Interviewer: The target is a TolC family protein from Pseudomonas aeruginosa: LKSARDAKGLRDQRTYVPRKRSESPMSKSFGKGRRMARCTAQAKWSADAMQRDIRRQLQNLFDNGDTLRWREQSLTQQVTESEQVGELYREQFEVGRRDVIDLLNVQRERFEAERQLINLRIERKRIEYRAAAQVGLLGPLLENRLNHGS

The starting design is a 70-residue minibinder: MTKEILRELLEELEDSRRKLEEWRKFIEEKLESNDNDEPDKEELREILRDVNEQLKQVDEEIAEIKRKLQ

Co-folded model of the target and the binder:
Amino acid sequence: LKSARDAKGLRDQRTYVPRKRSESPMSKSFGKGRRMARCTAQAKWSADAMQRDIRRQLQNLFDNGDTLRWREQSLTQQVTESEQVGELYREQFEVGRRDVIDLLNVQRERFEAERQLINLRIERKRIEYRAAAQVGLLGPLLENRLNHGS
Amino acid sequence: MTKEILRELLEELEDSRRKLEEWRKFIEEKLESNDNDEPDKEELREILRDVNEQLKQVDEEIAEIKRKLQ
Repeated sequence: LKSARDAKGLRDQRTYVPRKRSESPMSKSFGKGRRMARCTAQAKWSADAMQRDIRRQLQNLFDNGDTLRWREQSLTQQVTESEQVGELYREQFEVGRRDVIDLLNVQRERFEAERQLINLRIERKRIEYRAAAQVGLLGPLLENRLNHGS
Repeated sequence: MTKEILRELLEELEDSRRKLEEWRKFIEEKLESNDNDEPDKEELREILRDVNEQLKQVDEEIAEIKRKLQ
């Protein structure tokens, strides 16, 4: 039914138009246009797209950094708790209420948590460095605007 | 990476290395201690291997950062 209306030539309101609308008018307008104005508009859009892409990358880095910040906070608490258990086990070991293997298993768990924490801190700093580099890409654009005012 | 960031990473890695070295020393002292806890010594050796592996990783990262600071 829609196709009958559209395509079947019964109602050519669009058809009234379409056969002649072969898009030739666009071709003809090129002969009169000022290409400089169109090139300038395209250059503005390219610069705007580049700025949006940099900002999008920064948002992703901030989101990833926030996730790692939460994980680092949780892991720091885990290390702190393992230290507290380790202190208790050491006291118990010194008075003969805890054997040395129990003490060392708590320290093994602490080693694992500390290793994970160190690796996480390194990854956070890598993300911070990458974010600073992206901000550095924006800096010349902002300084160019400000420096022309002086 | 700036030199300031590299110095911060180096300081954290050296702190981690110091803690791992203290635990390595503790485990080595327990292994040298003489008594009747032979099964404990095998578990001590396993833990010591884990500590030595972590020290190797930290030393590699320290060396890399020091090269970048030069």

What is the site like?

Designer: It is helical, running from a hydrophobic patch (Phe93, Val100, Ile101, Leu104) past Phe111 and Glu114 to a basic stretch (Arg115, Arg121, Lys125, Arg126). Here, residues numbered above 70 are the target's, and the rest are the binder's. All structures and binding effects are a prediction model's presumably reasonable guesses, not measurements.

Interviewer: Is M1I/D37M/V51E an upgrade?

Designer: Met1 and Asp37 sit in loops and Val51 in helix 2, with no contacts to assign because the starting design has no reliable placement. It is more of a predicted sidegrade, and the placement stays uncertain.

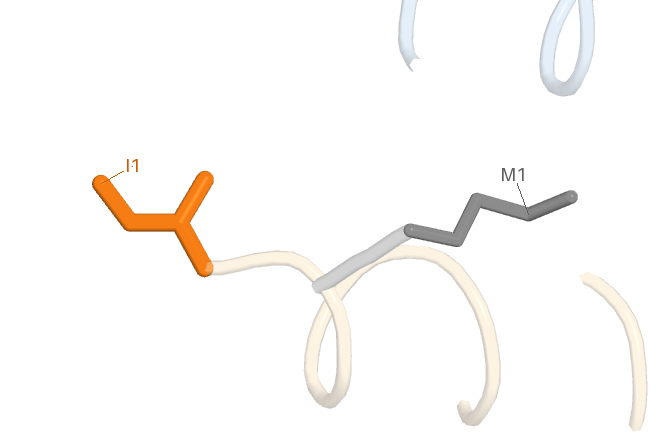
M1I, with the old binder laid onto the new pose, the old side chain gray and the new orange; target residues, blue elsewhere, are too distant to draw. In every panel, a dashed line is a polar contact in that particular model; some don't hold up in repeat predictions, and the text doesn't count them.

Interviewer: Does E61Q weaken binding?

Designer: Glu61, in helix 2, likewise has no assignable partners. The swap greatly strengthens predicted binding, so this becomes the parent sequence, on which further swaps build. The binder now docks, with Gln61 hydrogen-bonding to Arg115 and Asn119. An amide both donates and accepts hydrogen bonds, which may suit that pair.

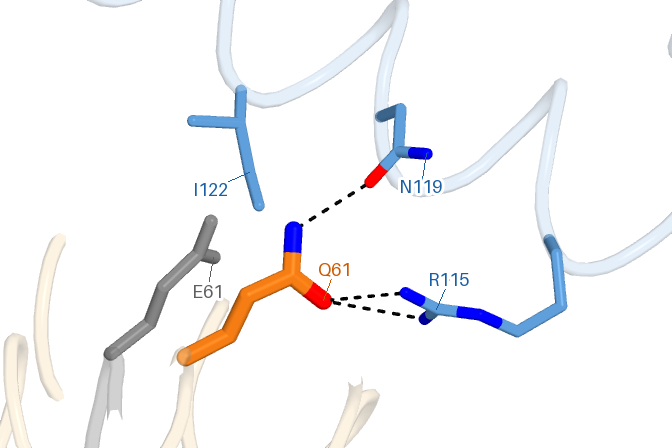
E61Q with target Arg115, Asn119 and Ile122.

Interviewer: Suppose L20W were present. Would this be a poorer binder?

Designer: Leu20, in helix 1, rests against Phe111. Yes, a poorer one is predicted. Trp20 keeps that contact, while Lys19 gains a salt bridge to Glu114 and Gln54 a hydrogen bond to Arg115, so the contacts don't explain the decline.

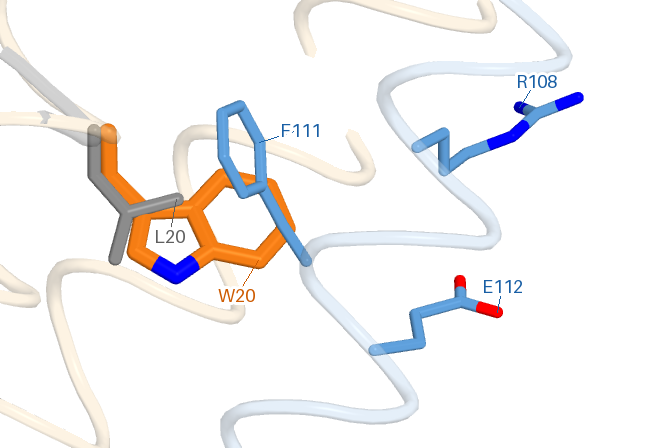
L20W with target Arg108, Phe111 and Glu112.

Interviewer: Is E12K an upgrade?

Designer: Glu12, in helix 1, forms a salt bridge with Arg121. No, it is a large predicted downgrade. The binder loses its defined position, probably because attraction to Arg121 turns into repulsion.

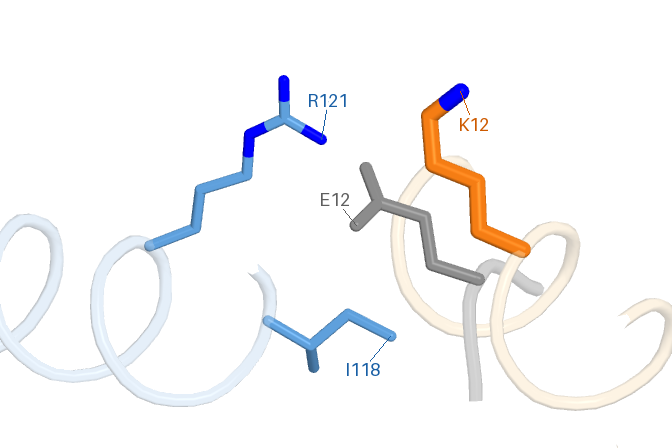
E12K with target Ile118 and Arg121.

Interviewer: Does I5D weaken binding?

Designer: Ile5, early in helix 1, lies against Lys125. No, it strengthens modelled binding and joins the parent sequence. Asp5 keeps the contact and adds a salt bridge. Glu8 and Leu9 also engage Lys125, and Lys19 pairs with Glu114. A carboxylate plausibly complements the target's lysine better than a hydrocarbon does.

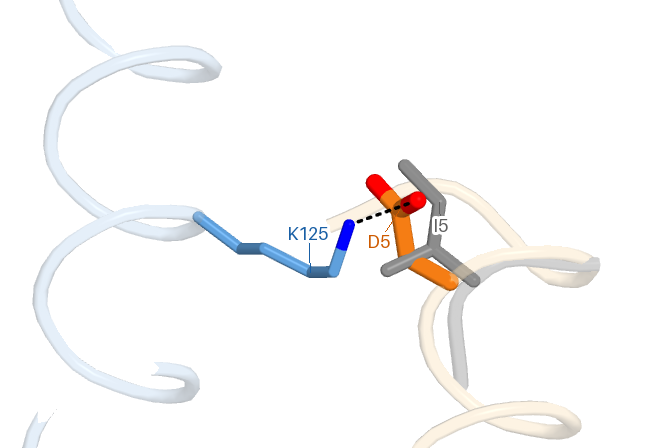
I5D with target Lys125.

Interviewer: Suppose S16H were present. Would binding be poorer?

Designer: Ser16, in helix 1, grazes Glu114 and Ile118. No, it is predicted to be about as good, so the parent sequence stands. His16 packs against both and Phe111, and Glu64 pairs with Arg126, but Val58 and Gln61 let go of Arg115, perhaps cancelling the gain.

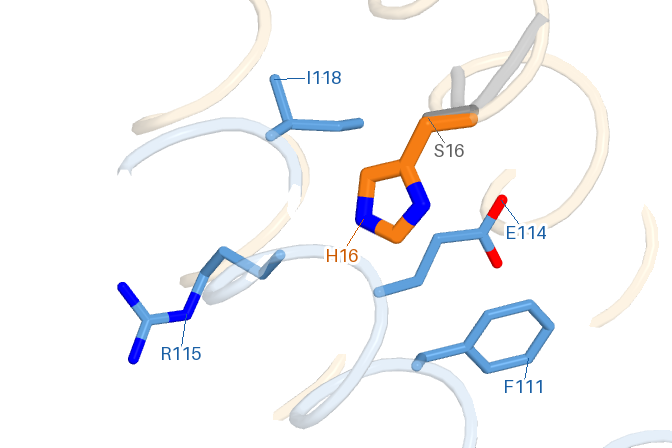
S16H with target Phe111, Glu114, Arg115 and Ile118.

Interviewer: Is Q57Y an upgrade?

Designer: Gln57, in helix 2, hydrogen-bonds to Arg115. No, the prediction is a steep downgrade. Tyr57 leans on Arg115 and hydrogen-bonds to Asn119, but Val58 and Gln61 lose Arg115, and Lys19 loses its salt bridge. The bulky ring may disrupt the polar network.

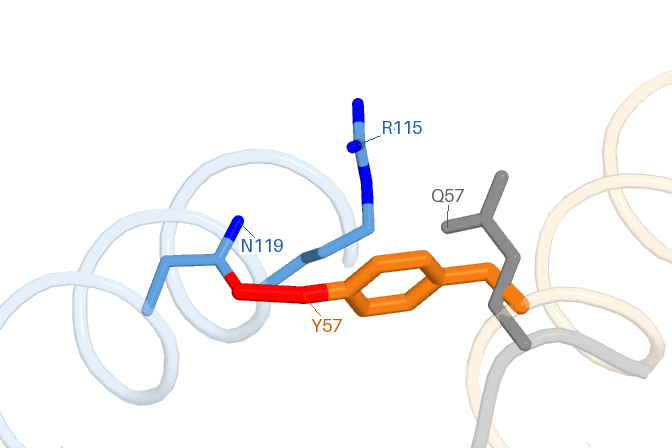
Q57Y with target Arg115 and Asn119.

Interviewer: Does D5E/E43L/E46V weaken binding?

Designer: Asp5 pairs with Lys125, while in helix 2 Glu43 touches Ile101 and Glu46 brushes Arg108. Yes, predicted binding falls sharply, and no reliable pose remains. Removing two acids near Arg108 could be responsible, but this step isolates no single swap.

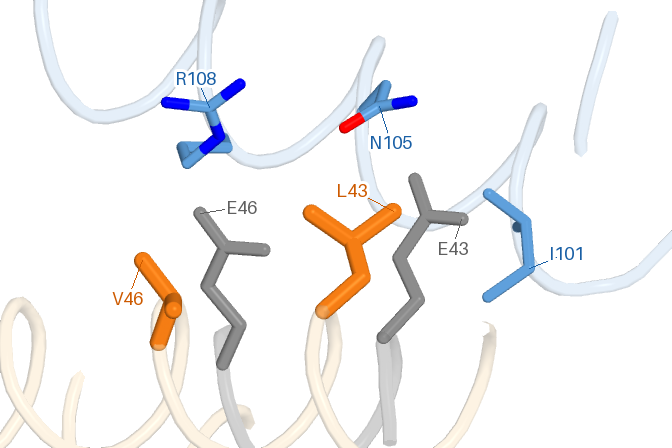
E43L/E46V with target Ile101, Asn105 and Arg108.

Interviewer: With R7E, would this become a poorer binder?

Designer: Arg7, in helix 1, has no lasting target contact. No, expected binding is about the same, and the swap isn't kept. Glu7 finds no partner either. Glu8 and Leu9 lose their contacts with Lys125, apparently at little cost.

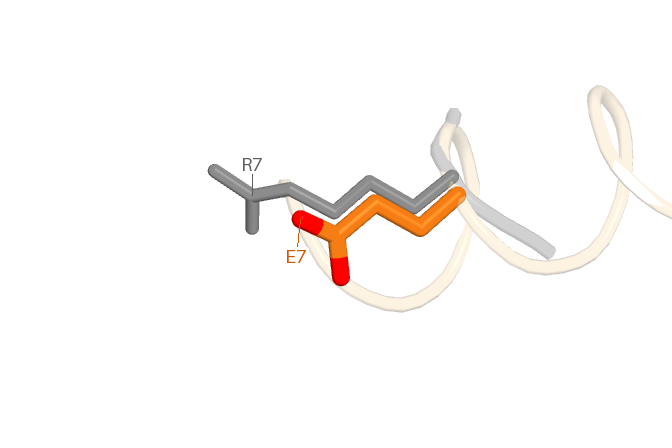
R7E, with no target residue close enough to draw.

Interviewer: Is L9S/E42A/Q57E an upgrade?

Designer: Leu9, in helix 1, contacts Ile122 and Lys125. In helix 2, Glu42 has no steady partner and Gln57 hydrogen-bonds to Arg115. Yes, it is a predicted upgrade, and all three enter the parent sequence.

Ser9 keeps Ile122 and hydrogen-bonds to Lys125, Ala42 stays free, and Glu57 lies along Arg115 in a salt bridge. Met1 gains Arg126 and Glu12 gains Ile118, though Asp5 loses its bridge and Asp15 nears the like-charged Glu114. Better polar matching to the basic stretch seems likely, but no swap earns the credit alone.

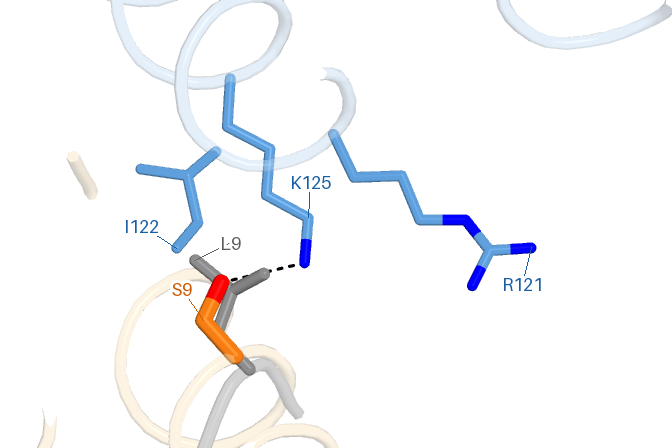
L9S with target Arg121, Ile122 and Lys125.

Interviewer: Does P39E weaken binding?

Designer: Pro39, in helix 2, makes no consistent target contact. No, modelled binding looks unaffected, and proline stays. Glu39 has no partner either, which probably explains the indifference.

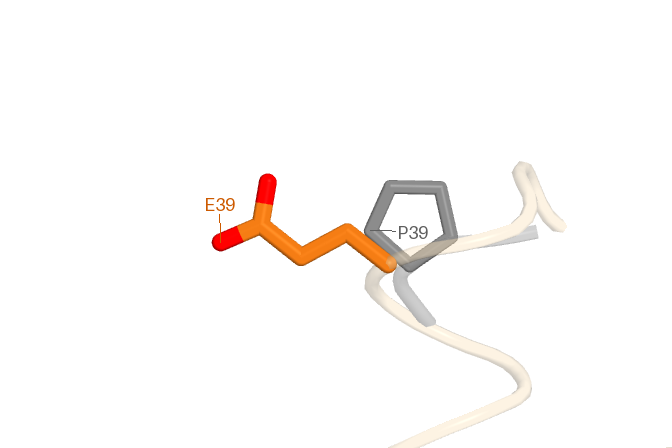
P39E, with no target residue in drawing range.

Interviewer: Suppose S16H/K30Q/N36H were present. Would binding suffer?

Designer: Ser16 skims Glu114, Arg115 and Ile118. Lys30, in helix 1, rests on Val100, which the loop's Asn36 just reaches. No, it is predicted to bind about as well, and none is kept. His16 packs against Phe111, Glu114 and Ile118 and hydrogen-bonds to Glu114, Gln30 and His36 meet Val100, and Glu57 loses its packing against Arg115. Extra contacts need not improve a design.

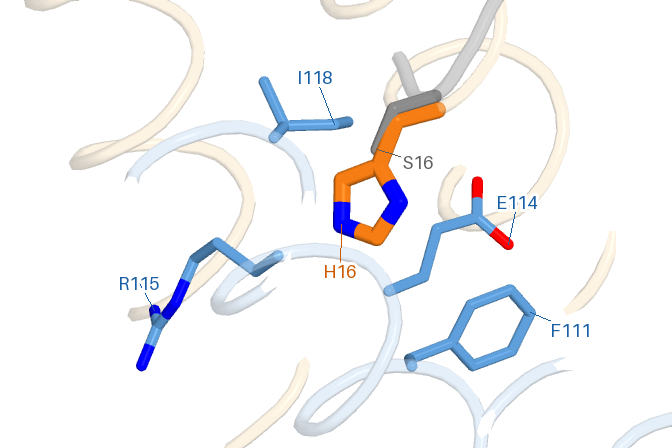
S16H with target Phe111, Glu114, Arg115 and Ile118.

Interviewer: Is K19Y/E46D/Q54L an upgrade?

Designer: Lys19, in helix 1, lies on Phe111 and pairs with Glu114, near the like-charged Arg110. In helix 2, Glu46 grazes Arg108, and Gln54 grazes Phe111 and Arg115. No, it is a large computed downgrade, leaving the docking uncertain. Losing the Lys19 bridge is a plausible cause, though the other swaps may contribute.

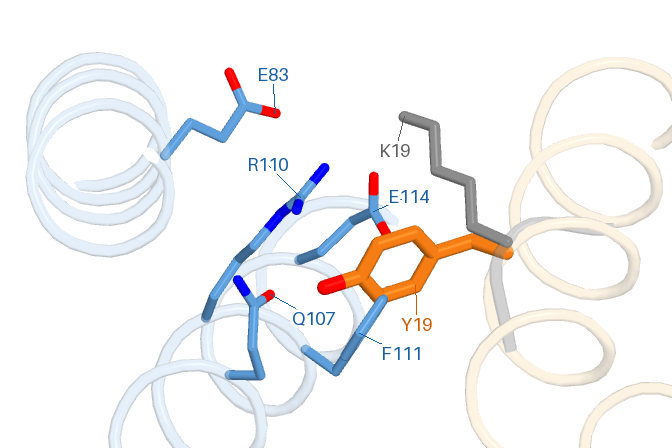
K19Y laid onto the earlier design's pose, with target Gln107, Arg110, Phe111 and Glu114.

Interviewer: Does D59E weaken binding?

Designer: Asp59, in helix 2, has no stable target partner. No, predicted binding looks unchanged, and aspartate stays. Glu59 keeps the charge and remains unengaged, so presumably the target sees little difference.

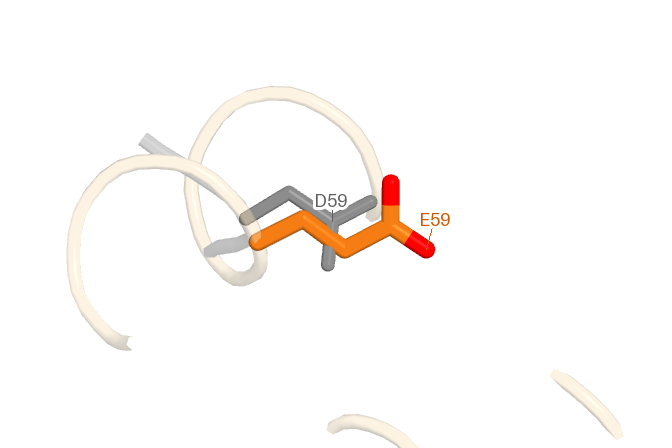
D59E, with no target residue near enough to show.

Interviewer: Suppose T2L/L13Y/K19E were present. Would this be a poorer binder?

Designer: Thr2, in the opening loop, touches Tyr129. Leu13, in helix 1, touches Ile118, and Lys19 holds Phe111 and Glu114. Yes, a poorer one is expected. The replacements keep the packing, Tyr13 hydrogen-bonds to Asn119, and Ile47 gains Ile101 and Arg108. Glu19 pairs with Arg110 but now faces Glu114 with a like charge, while Ser9 loses its hydrogen bond and Lys30 loses Val100. The charge reversal may hurt, but it isn't tested alone.

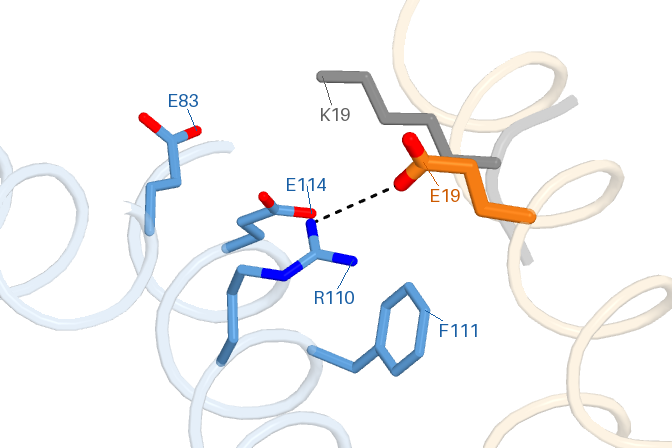
K19E with target Glu83, Arg110, Phe111 and Glu114.

Interviewer: Is M1V an upgrade?

Designer: Met1 now lies against Lys125 and Arg126. No, it is a large predicted downgrade. Val1 only brushes Lys125 and Tyr129, Thr2 loses Tyr129, and Ser9 loses its hydrogen bond. A short, branched side chain probably lacks methionine's reach. The earlier isoleucine came with other swaps in an undocked design, so it says little here.

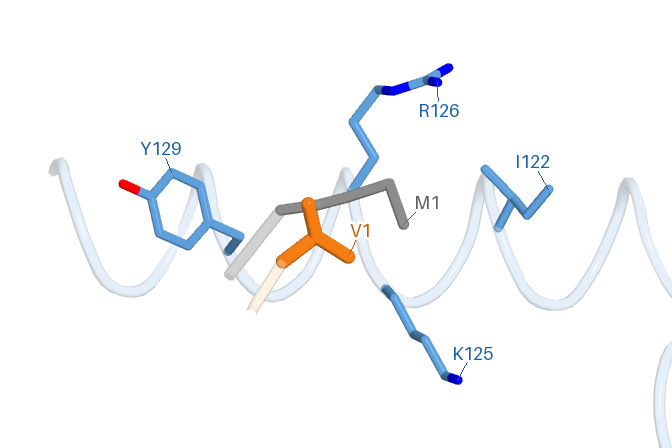
M1V with target Ile122, Lys125, Arg126 and Tyr129.

Interviewer: Which design comes out best?

Designer: The one carrying I5D/L9S/E42A/Q57E/E61Q, which is confidently placed and predicted to bind far better than the start: MTKEDLRESLEELEDSRRKLEEWRKFIEEKLESNDNDEPDKAELREILRDVNEQLKEVDEQIAEIKRKLQ

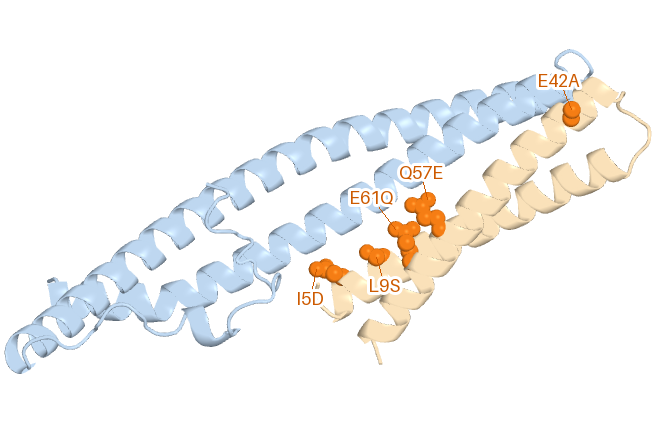
The final complex, with the target pale blue, the binder pale orange and side chains that differ from the start as orange spheres.

Interviewer: What does this target want from a binder?

Designer: Along the basic stretch, the predictions favor acidic and polar partners: Gln61 for Arg115 and Asn119, Glu57 for Arg115, Glu12 for Arg121, and Asp5, Glu8 and Ser9 around Lys125, with a long, flexible Met1 alongside. Lys19 supplies a positive charge for Glu114. The evidence for positions 9 and 19, and for an acid at 57, comes from combined swaps.

In the model, Leu20 and Trp23 cover Phe111, while Trp23, Phe26, Ile27, Leu44 and Ile47 cover the hydrophobic patch, though of these only Leu20 is varied.

The predictions disfavor lysine at 12, bulky aromatics at 20 or 57, valine at 1 and glutamate at 61, so even this basic site doesn't reward an acid everywhere. They show little to gain at 7, 39 or 59, or from histidine at 16.